Student: The target is a DUF5615 domain-containing protein from the Bacteroidota/Chlorobiota group, possibly just one domain of it. Its sequence is: MKILLDENLPKKLKADFGTEHEVKTVRDMGWLGKKNGEILGLIVFNGFDYFVTIDKNLRFQQNLDRIELKIFLLLAKNNRRETLQVLVEKIKERIQEGNLQKLNEIS

The binder is a nanobody, starting as: QVQLVESGGGLVQAGGSLRLSCAASGYTGNFYLLGWFRQAPGKEREGVAAMLLLSGEELYADSVKGRFTISRDKGKNTVYLQMDSLKPEDTATYYCAAFEVNPGGGFYLHWGQGTQVTVSS

In silico complex, binder last:
């Protein structure tokens, strides 16, 4: 599975997903400064399955029904790796179970 | 209602060329991305070449760089894929795709019906 991490997440969080998934960040892809519509098109073109963000003001809040992307919104007090590592394990479990909606809140 | 109509597919020998075209109509908003995806039997659909319409940036899958060229009509109605130095592994159904943002702010991905490209050795 191919996972994109939003720009606000710590880069070292990529390692916490293990080797089972291909993980990239918005910065890795060179997409800093792209408009949200552009990023959605880029996500689809590059075959990402999941987008992970901590930002409750979701850049993709509307009309995702026609896009196969699924979103994980991390509900955490801060964006430090130590705080987010536990939530990453929950993401991995949810992906394994296959019980996913378009938007999945992880706390 | 957006319609995307592909043409230009066919059977060609390895090393040959084809030019695909995609005509778009019925849109009410702006396209942020126009381009081509392909799907071979037993494989997942993959991006081939696309253009970001705000910047003019062209995108290519690594497997087609240097061989395929995307272009568009200045009137913004038609996008083309020039495919040169074709290989048997390029055999697939090719789909035109458009990512639209409507005046109401909705995001929509539109697909054409596909055109078959078959490259024989």
């Amino acid at each position: 599975m191919k996972i994109l991490l939003d720009e606000n997440l710590p880069k070292k969080l990529k390692a916490d997903f293990g080797t089972e998934h291909e993980v990239k960040t918005v910065r890795d892809m060179g997409w800093l400064g792209k408009k949200n519509g552009e990023i959605l098109g880029l996500i689809v073109f590059n075959g990402f399955d999941y987008f992970v963000t901590i930002d409750k003001n979701l850049r993709f809040q509307q009309n995702l029904d026609r896009i196969e992307l699924k979103i994980f919104l991390l509900l955490a007090k801060n964006n430090r790796r130590e705080t987010l590592q536990v939530l990453v394990e929950k993401i991995k479990e949810r992906i394994q179970e296959g019980n996913l909606q378009k938007l999945n809140e992880i706390s | 209602q957006v319609q995307l109509v592909e043409s230009g597919g066919g059977l060609v020998q390895a090393g040959g060329s084809l030019r695909l075209s995609c005509a778009a109509s019925g849109y009410t908003g702006n396209f942020y991305l126009l381009g081509w995806f392909r799907q071979a039997p037993g494989k997942e659909r993959e991006g081939v070449a696309a253009m970001l319409l705000l910047s003019g940036e062209e995108l290519y899958a690594d497997s087609v760089k240097g061989r395929f060229t995307i272009s568009r009509d200045k009137g913004k109605n038609t996008v083309y894929l020039q495919m040169d130095s074709l290989k048997p592994e390029d055999t697939a159904t090719y789909y035109c795709a458009a990512f639209e943002v409507n005046p109401g702010g909705g995001f929509y991905l539109h697909w054409g019906q596909g055109t078959q490209v078959t490259v024989s050795s």

Where do they meet?

Tutor: The site centers on a target helix bearing G37, E38, L40, G41, L42, V44 and F45, with loop residues such as K34 and I67 nearby. Numbering is sequential along each chain, with no antibody scheme. All structures and effects here are computed, not measured, and come from how a structure-predicting model rates the interface.

Student: What does L59S/F99S/Y108R do?

Tutor: Binder L59 rests on target L42 and F45, F99 covers target G37, L40, G41 and I67, and Y108 grazes target N63. Predicted affinity decreases. Both serines keep only faint contact, so lost hydrophobic cover is a likely cause.

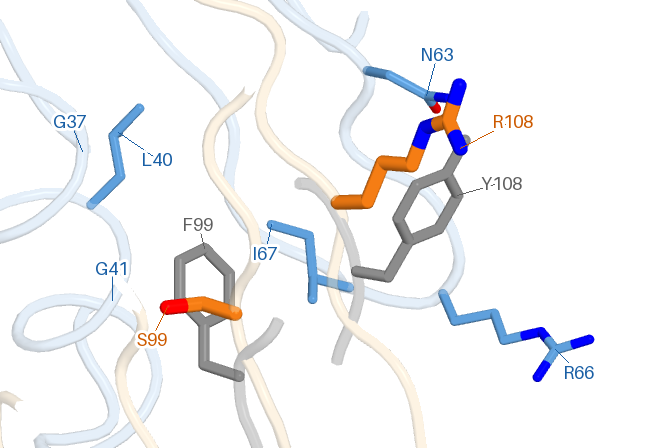
F99S and Y108R near target L40, G41 and N63, with old side chains gray, new ones orange and target residues blue. Here and below, any dashes link polar atoms that lie close in one sampled model; the text follows the consensus of the predictions, so the two can differ.

Student: And L54R/G106L/F107Y?

Tutor: In the starting design, L54 meets target E38, G106 brushes target N63, and F107 lies on target G37 and L40. Predicted binding is about the same. R54 sits against the like-charged target K35, L106 skims target Q61, and Y107 keeps the old ring's partners.

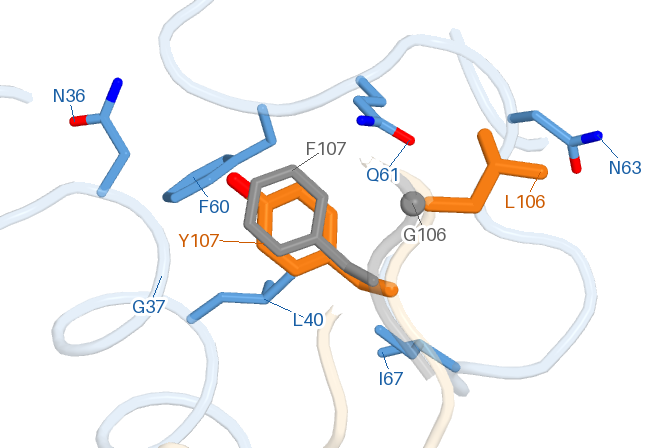
F107Y and G106L beside target G37, L40 and Q61.

Student: What about just L54R/F107Y?

Tutor: Again the old residues touch target E38, G37 and L40. The pair is predicted to be tolerated, without gain, so the starting design stays. R54 forms a salt bridge with target E38 and Y107 adds target N36 and F60, though repulsion from target K35 may offset this.

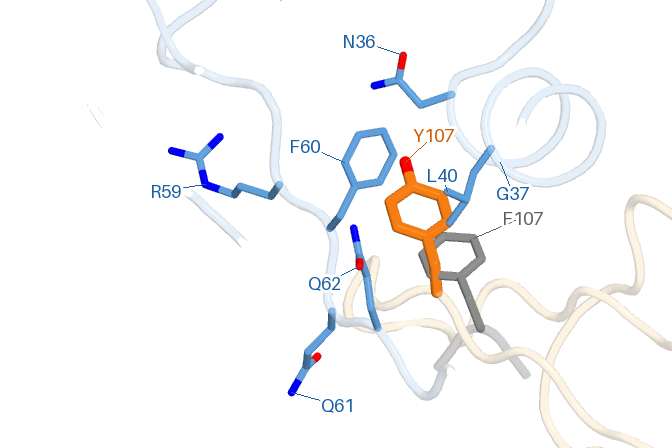
F107Y with target N36, G37, L40 and F60.

Student: How does L54R/L109I fare?

Tutor: Binder L54 touches target E38, while L109 in CDR3 hardly reaches target V44 and R66. Predicted affinity increases, making this the best design so far. R54 pairs with target E38, and I109 settles against target V44 and I67. Since earlier L54R variants bring no gain, isoleucine's closer hydrophobic fit may matter, but it is not isolated.

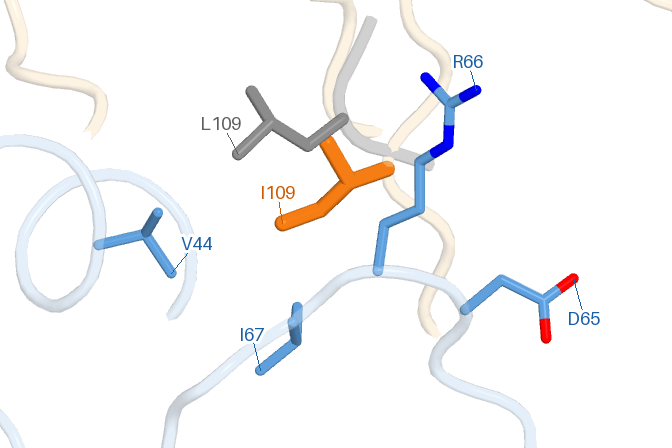
L109I among target V44, R66 and I67.

Student: From there, what about Y32R/L52Y/F107L?

Tutor: Y32 in CDR1 lies along target K35, G37 and E38, L52 touches target L42, and F107 covers target N36, G37 and L40. Predicted binding is much weaker. R32 finds no stable partner, Y52 meets target E38, L107 keeps only target L40, and R54 loses its salt bridge. Arginine may be unwelcome beside target K35.

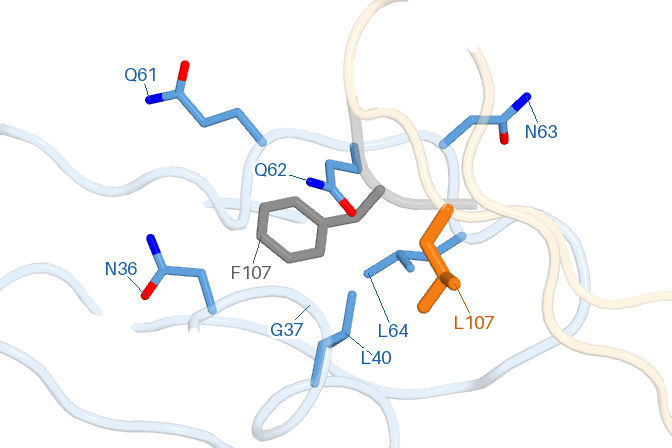
F107L near target N36, G37 and L40.

Student: And L33I/R54K/F107N?

Tutor: Binder L33 sits on target G41, R54 bridges to target E38, and F107 covers target N36, G37 and L40. The set is predicted to be damaging. I33 adds target E38 and N107 hydrogen-bonds to the backbone of target R59, but K54 lies near target K35 without the bridge. Losing that bridge and the ring's packing probably outweighs the gains.

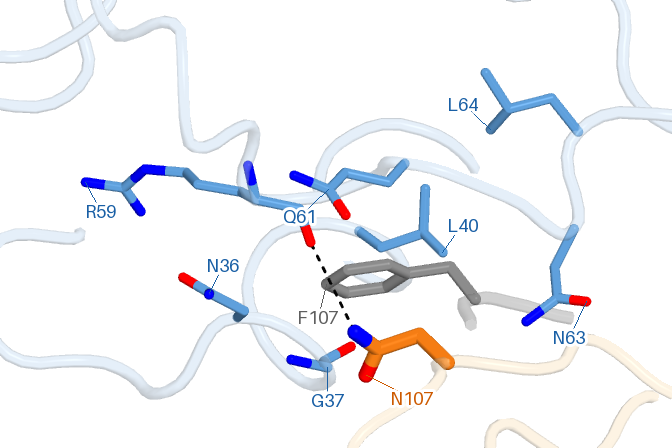
F107N with target G37, L40 and R59.

Student: What happens with L33T/G105H?

Tutor: Binder L33 contacts target G41, and G105 just reaches target F60. Predicted affinity decreases. T33 only skims the helix, H105 has no lasting contact, and binder L52 leaves target L42. Threonine may be too small and polar to cover a glycine.

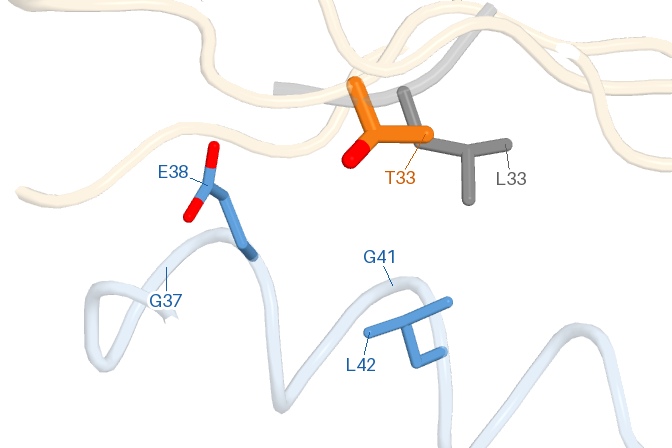
L33T facing target G37, E38 and G41.

Student: What about Y32E/F107P?

Tutor: These rings flank target G37, with Y32 also on target K35 and E38, and F107 on target N36 and L40. Predicted binding is stronger, and both substitutions carry forward. E32 hydrogen-bonds to the backbone of target G37 and E38, plausibly because a carboxylate suits the free amide groups at a helix's start. P107 keeps the ring's partners, and binder W111 gains a hydrogen bond to the backbone of target R66, although R54 loses its salt bridge.

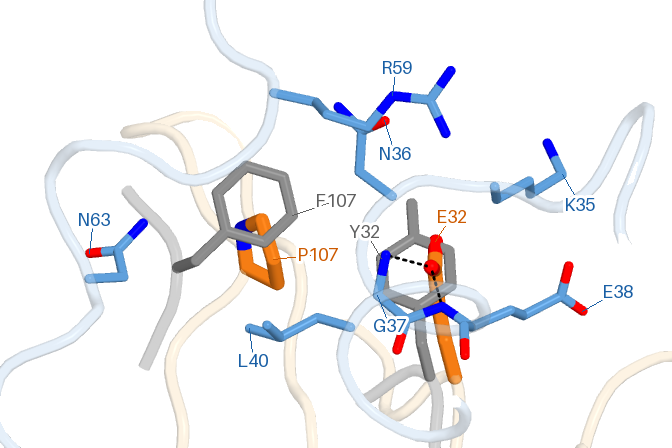
F107P and Y32E around target K35, G37, E38 and L40.

Student: How about L52V/R54Y/P107L?

Tutor: Binder L52 now touches target E38, R54 meets target K35, and P107 lies on target N36, G37 and L40. This variant has weaker predicted binding. V52 and Y54 keep those partners, but L107 leaves target G37 and L40 for F60 and backbone hydrogen bonds with target R59 and Q61. Drawing CDR3 off the helix may be the cost.

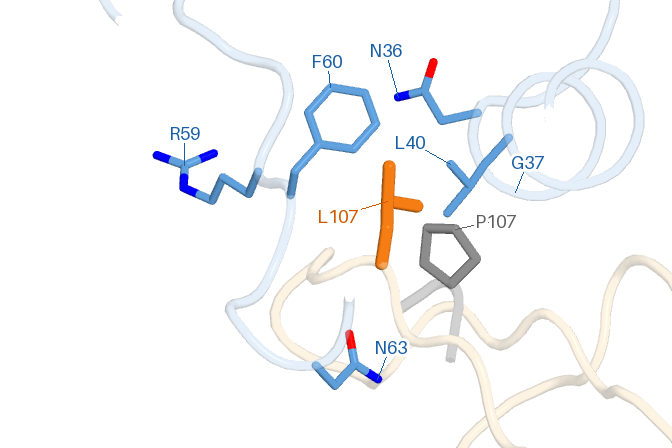
P107L near target N36, L40, R59 and F60.

Student: And F99Y/G106Y/Y108Q?

Tutor: Binder F99 covers target L40, G41 and V44, G106 brushes target R59, and Y108 leans on target N63. Predicted affinity decreases sharply. Y106 reaches target Q61 and Q108 hydrogen-bonds to target R66, but Y99 retains only target G41, and E32 loses its hydrogen bonds. A hydroxyl may fit poorly on this nonpolar patch.

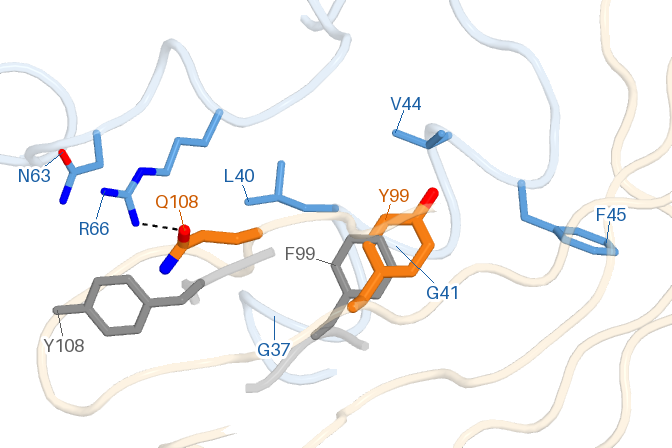
F99Y and Y108Q with target L40, G41, V44 and R66.

Student: What does L33I/A50G/L59M do?

Tutor: Binder L33 sits on target G41, A50 on target F45, and L59 on target L42 and F45. It is predicted to be very damaging. I33 adds target E38 and M59 keeps both partners, while G50 nearly loses target F45. The missing methyl may matter, but the contacts hardly explain so large a drop.

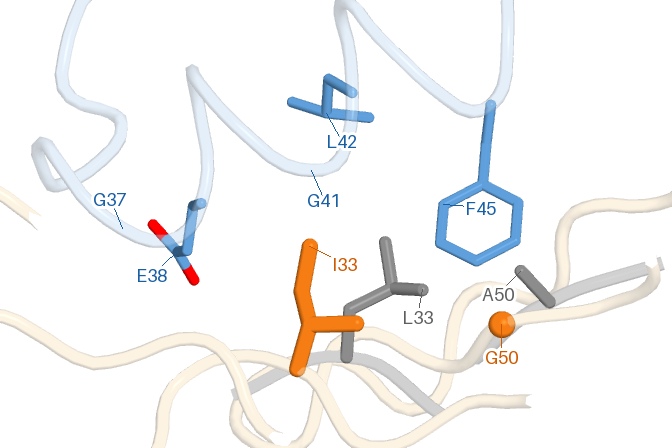
L33I and A50G beside target E38, G41 and F45.

Student: What about E32Y/F99A/G106L?

Tutor: Binder E32 bonds to the helix backbone, F99 covers target L40, G41 and V44, and G106 grazes target R59. Predicted binding is far weaker. Y32 touches the helix without those bonds, A99 scarcely reaches it, and L106 meets target R59. The binder probably loses polar and hydrophobic anchors together.

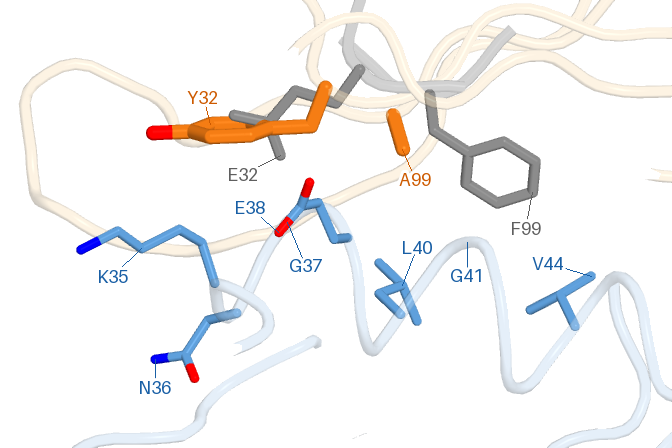
E32Y and F99A along target G37, E38, L40 and G41.

Student: And L33I/L52H?

Tutor: These leucines touch target G41 and E38, respectively. Predicted affinity decreases steeply. The binder cannot be placed reliably, so there are no new contacts to explain why.

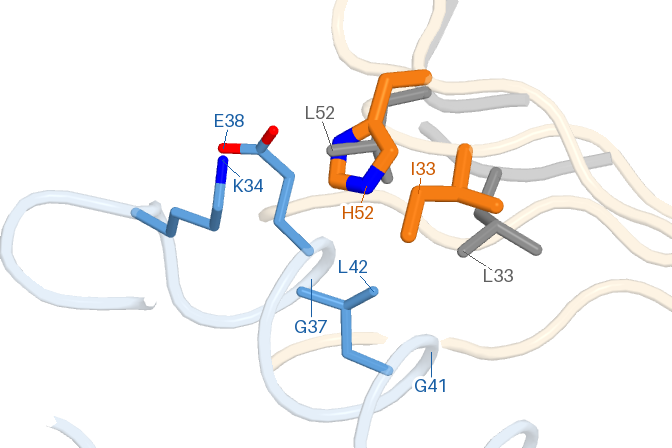
L33I and L52H near target E38, G41 and L42.

Student: How does A50R/F99I/P107L fare?

Tutor: Binder A50 meets target F45, while F99 and P107 share the target helix from N36 to V44. The combination is predicted to be severely damaging. The modelled arrangement is again uncertain, so crowding of target F45 by arginine is only a guess.

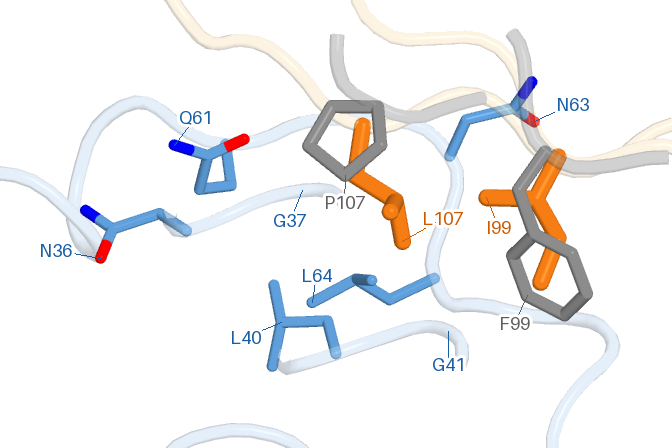
P107L and F99I with target G37, L40 and G41.

Student: What about F99L/V101L/Y108S?

Tutor: Binder F99 covers target L40, G41 and V44, V101 brushes target G37, and Y108 touches target N63. Predicted affinity is essentially unchanged, and the best design so far stands. The binder shifts: L99 holds target L40, S108 meets target R66, L101 stays marginal, and E32 loses its hydrogen bonds. The contacts do not clearly explain the even result.

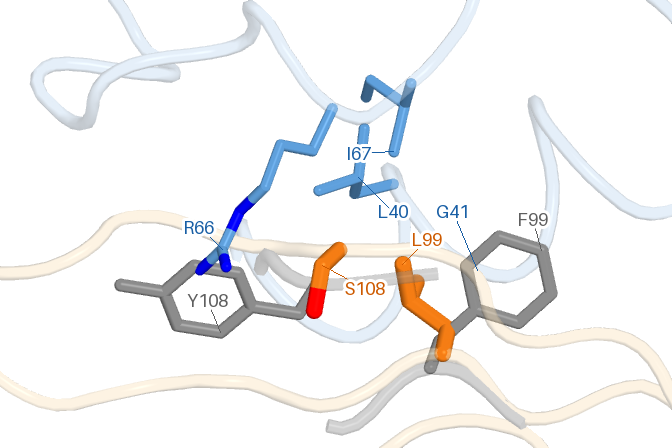
F99L and Y108S near target L40, G41 and R66, with the old binder laid onto the new pose.

Student: And A50G/L52F?

Tutor: Binder A50 contacts target F45, and L52 contacts target E38. Predicted binding is weaker. F52 adds target L42, but G50 hardly reaches target F45, and W111 loses its bond to target R66. Both losses also occur in the other A50G variant, suggesting that alanine helps seat the binder.

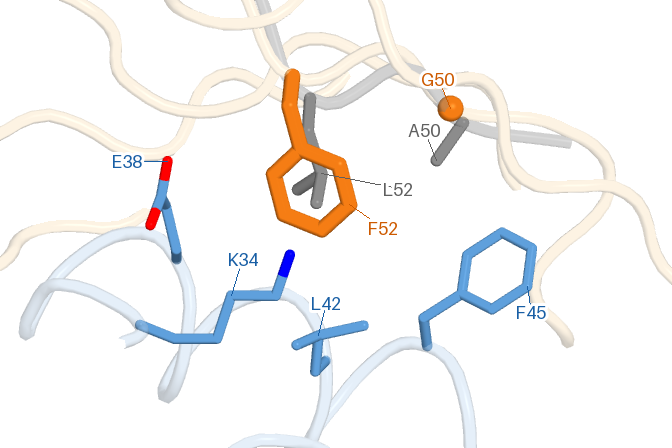
L52F and A50G beside target E38, L42 and F45.

Student: What happens with L33F/F99V/Y108F?

Tutor: Binder L33 sits on target G41, F99 covers target L40, G41 and V44, and Y108 touches target N63. Predicted affinity increases greatly, and all three are kept. F33 spans target G41 and F45, V99 fits against target G37 and L40, and F108 meets target Q62 and R66. R54 regains its salt bridge and I109's backbone bonds to target N63, while E32 loses its bond to target E38. A smaller residue at 99 may make room for a ring at 33, though no substitution can take sole credit.

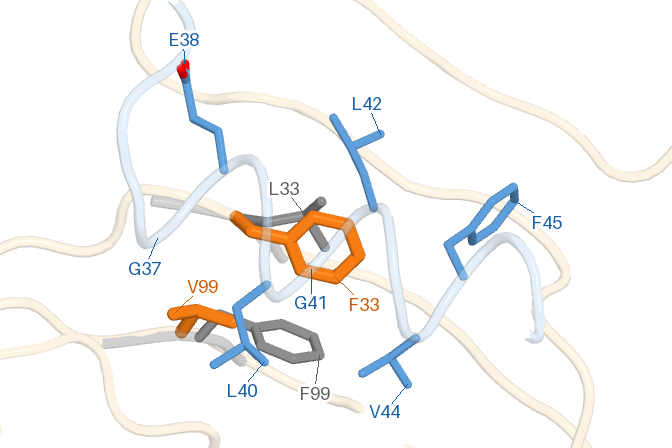
L33F and F99V against target G37, L40, G41 and F45.

Student: Which design is best overall?

Tutor: That one, carrying Y32E/L33F/L54R/F99V/F107P/Y108F/L109I. Its predicted binding is far stronger than the starting design's, and its interface is modelled with confidence. Its sequence is: QVQLVESGGGLVQAGGSLRLSCAASGYTGNFEFLGWFRQAPGKEREGVAAMLLRSGEELYADSVKGRFTISRDKGKNTVYLQMDSLKPEDTATYYCAAVEVNPGGGPFIHWGQGTQVTVSS

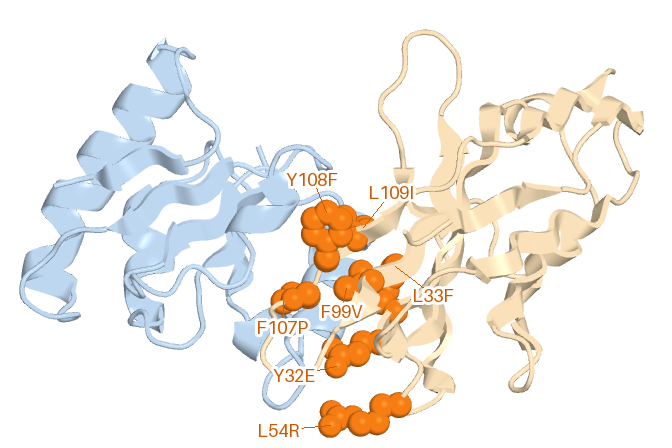
The final complex, with the target pale blue, the binder pale orange and side chains that differ from the start as orange spheres.

Student: So what does this target want from a binder?

Tutor: The predictions favor close nonpolar cover of the target helix, where G37 and G41 leave the backbone exposed. Binder F33, V99 and P107 supply it with one ring and two compact side chains, while binder F37, A50 and L59 surround target F45.

At the helix's start, they favor polar partners: binder E32 accepting a backbone hydrogen bond, R54 pairing with target E38, and E57 with target K34. On the other flank, hydrophobic F108, I109 and W111 lie along target Q62, N63, R66 and I67, supported by hydrogen bonds involving the backbone.

They disfavor variants with serine, alanine or tyrosine at binder position 99, glycine or arginine at 50, isoleucine or threonine at 33, leucine at 107, or a replacement for L52. Because the substitutions come in groups, these preferences apply most safely to the combinations described.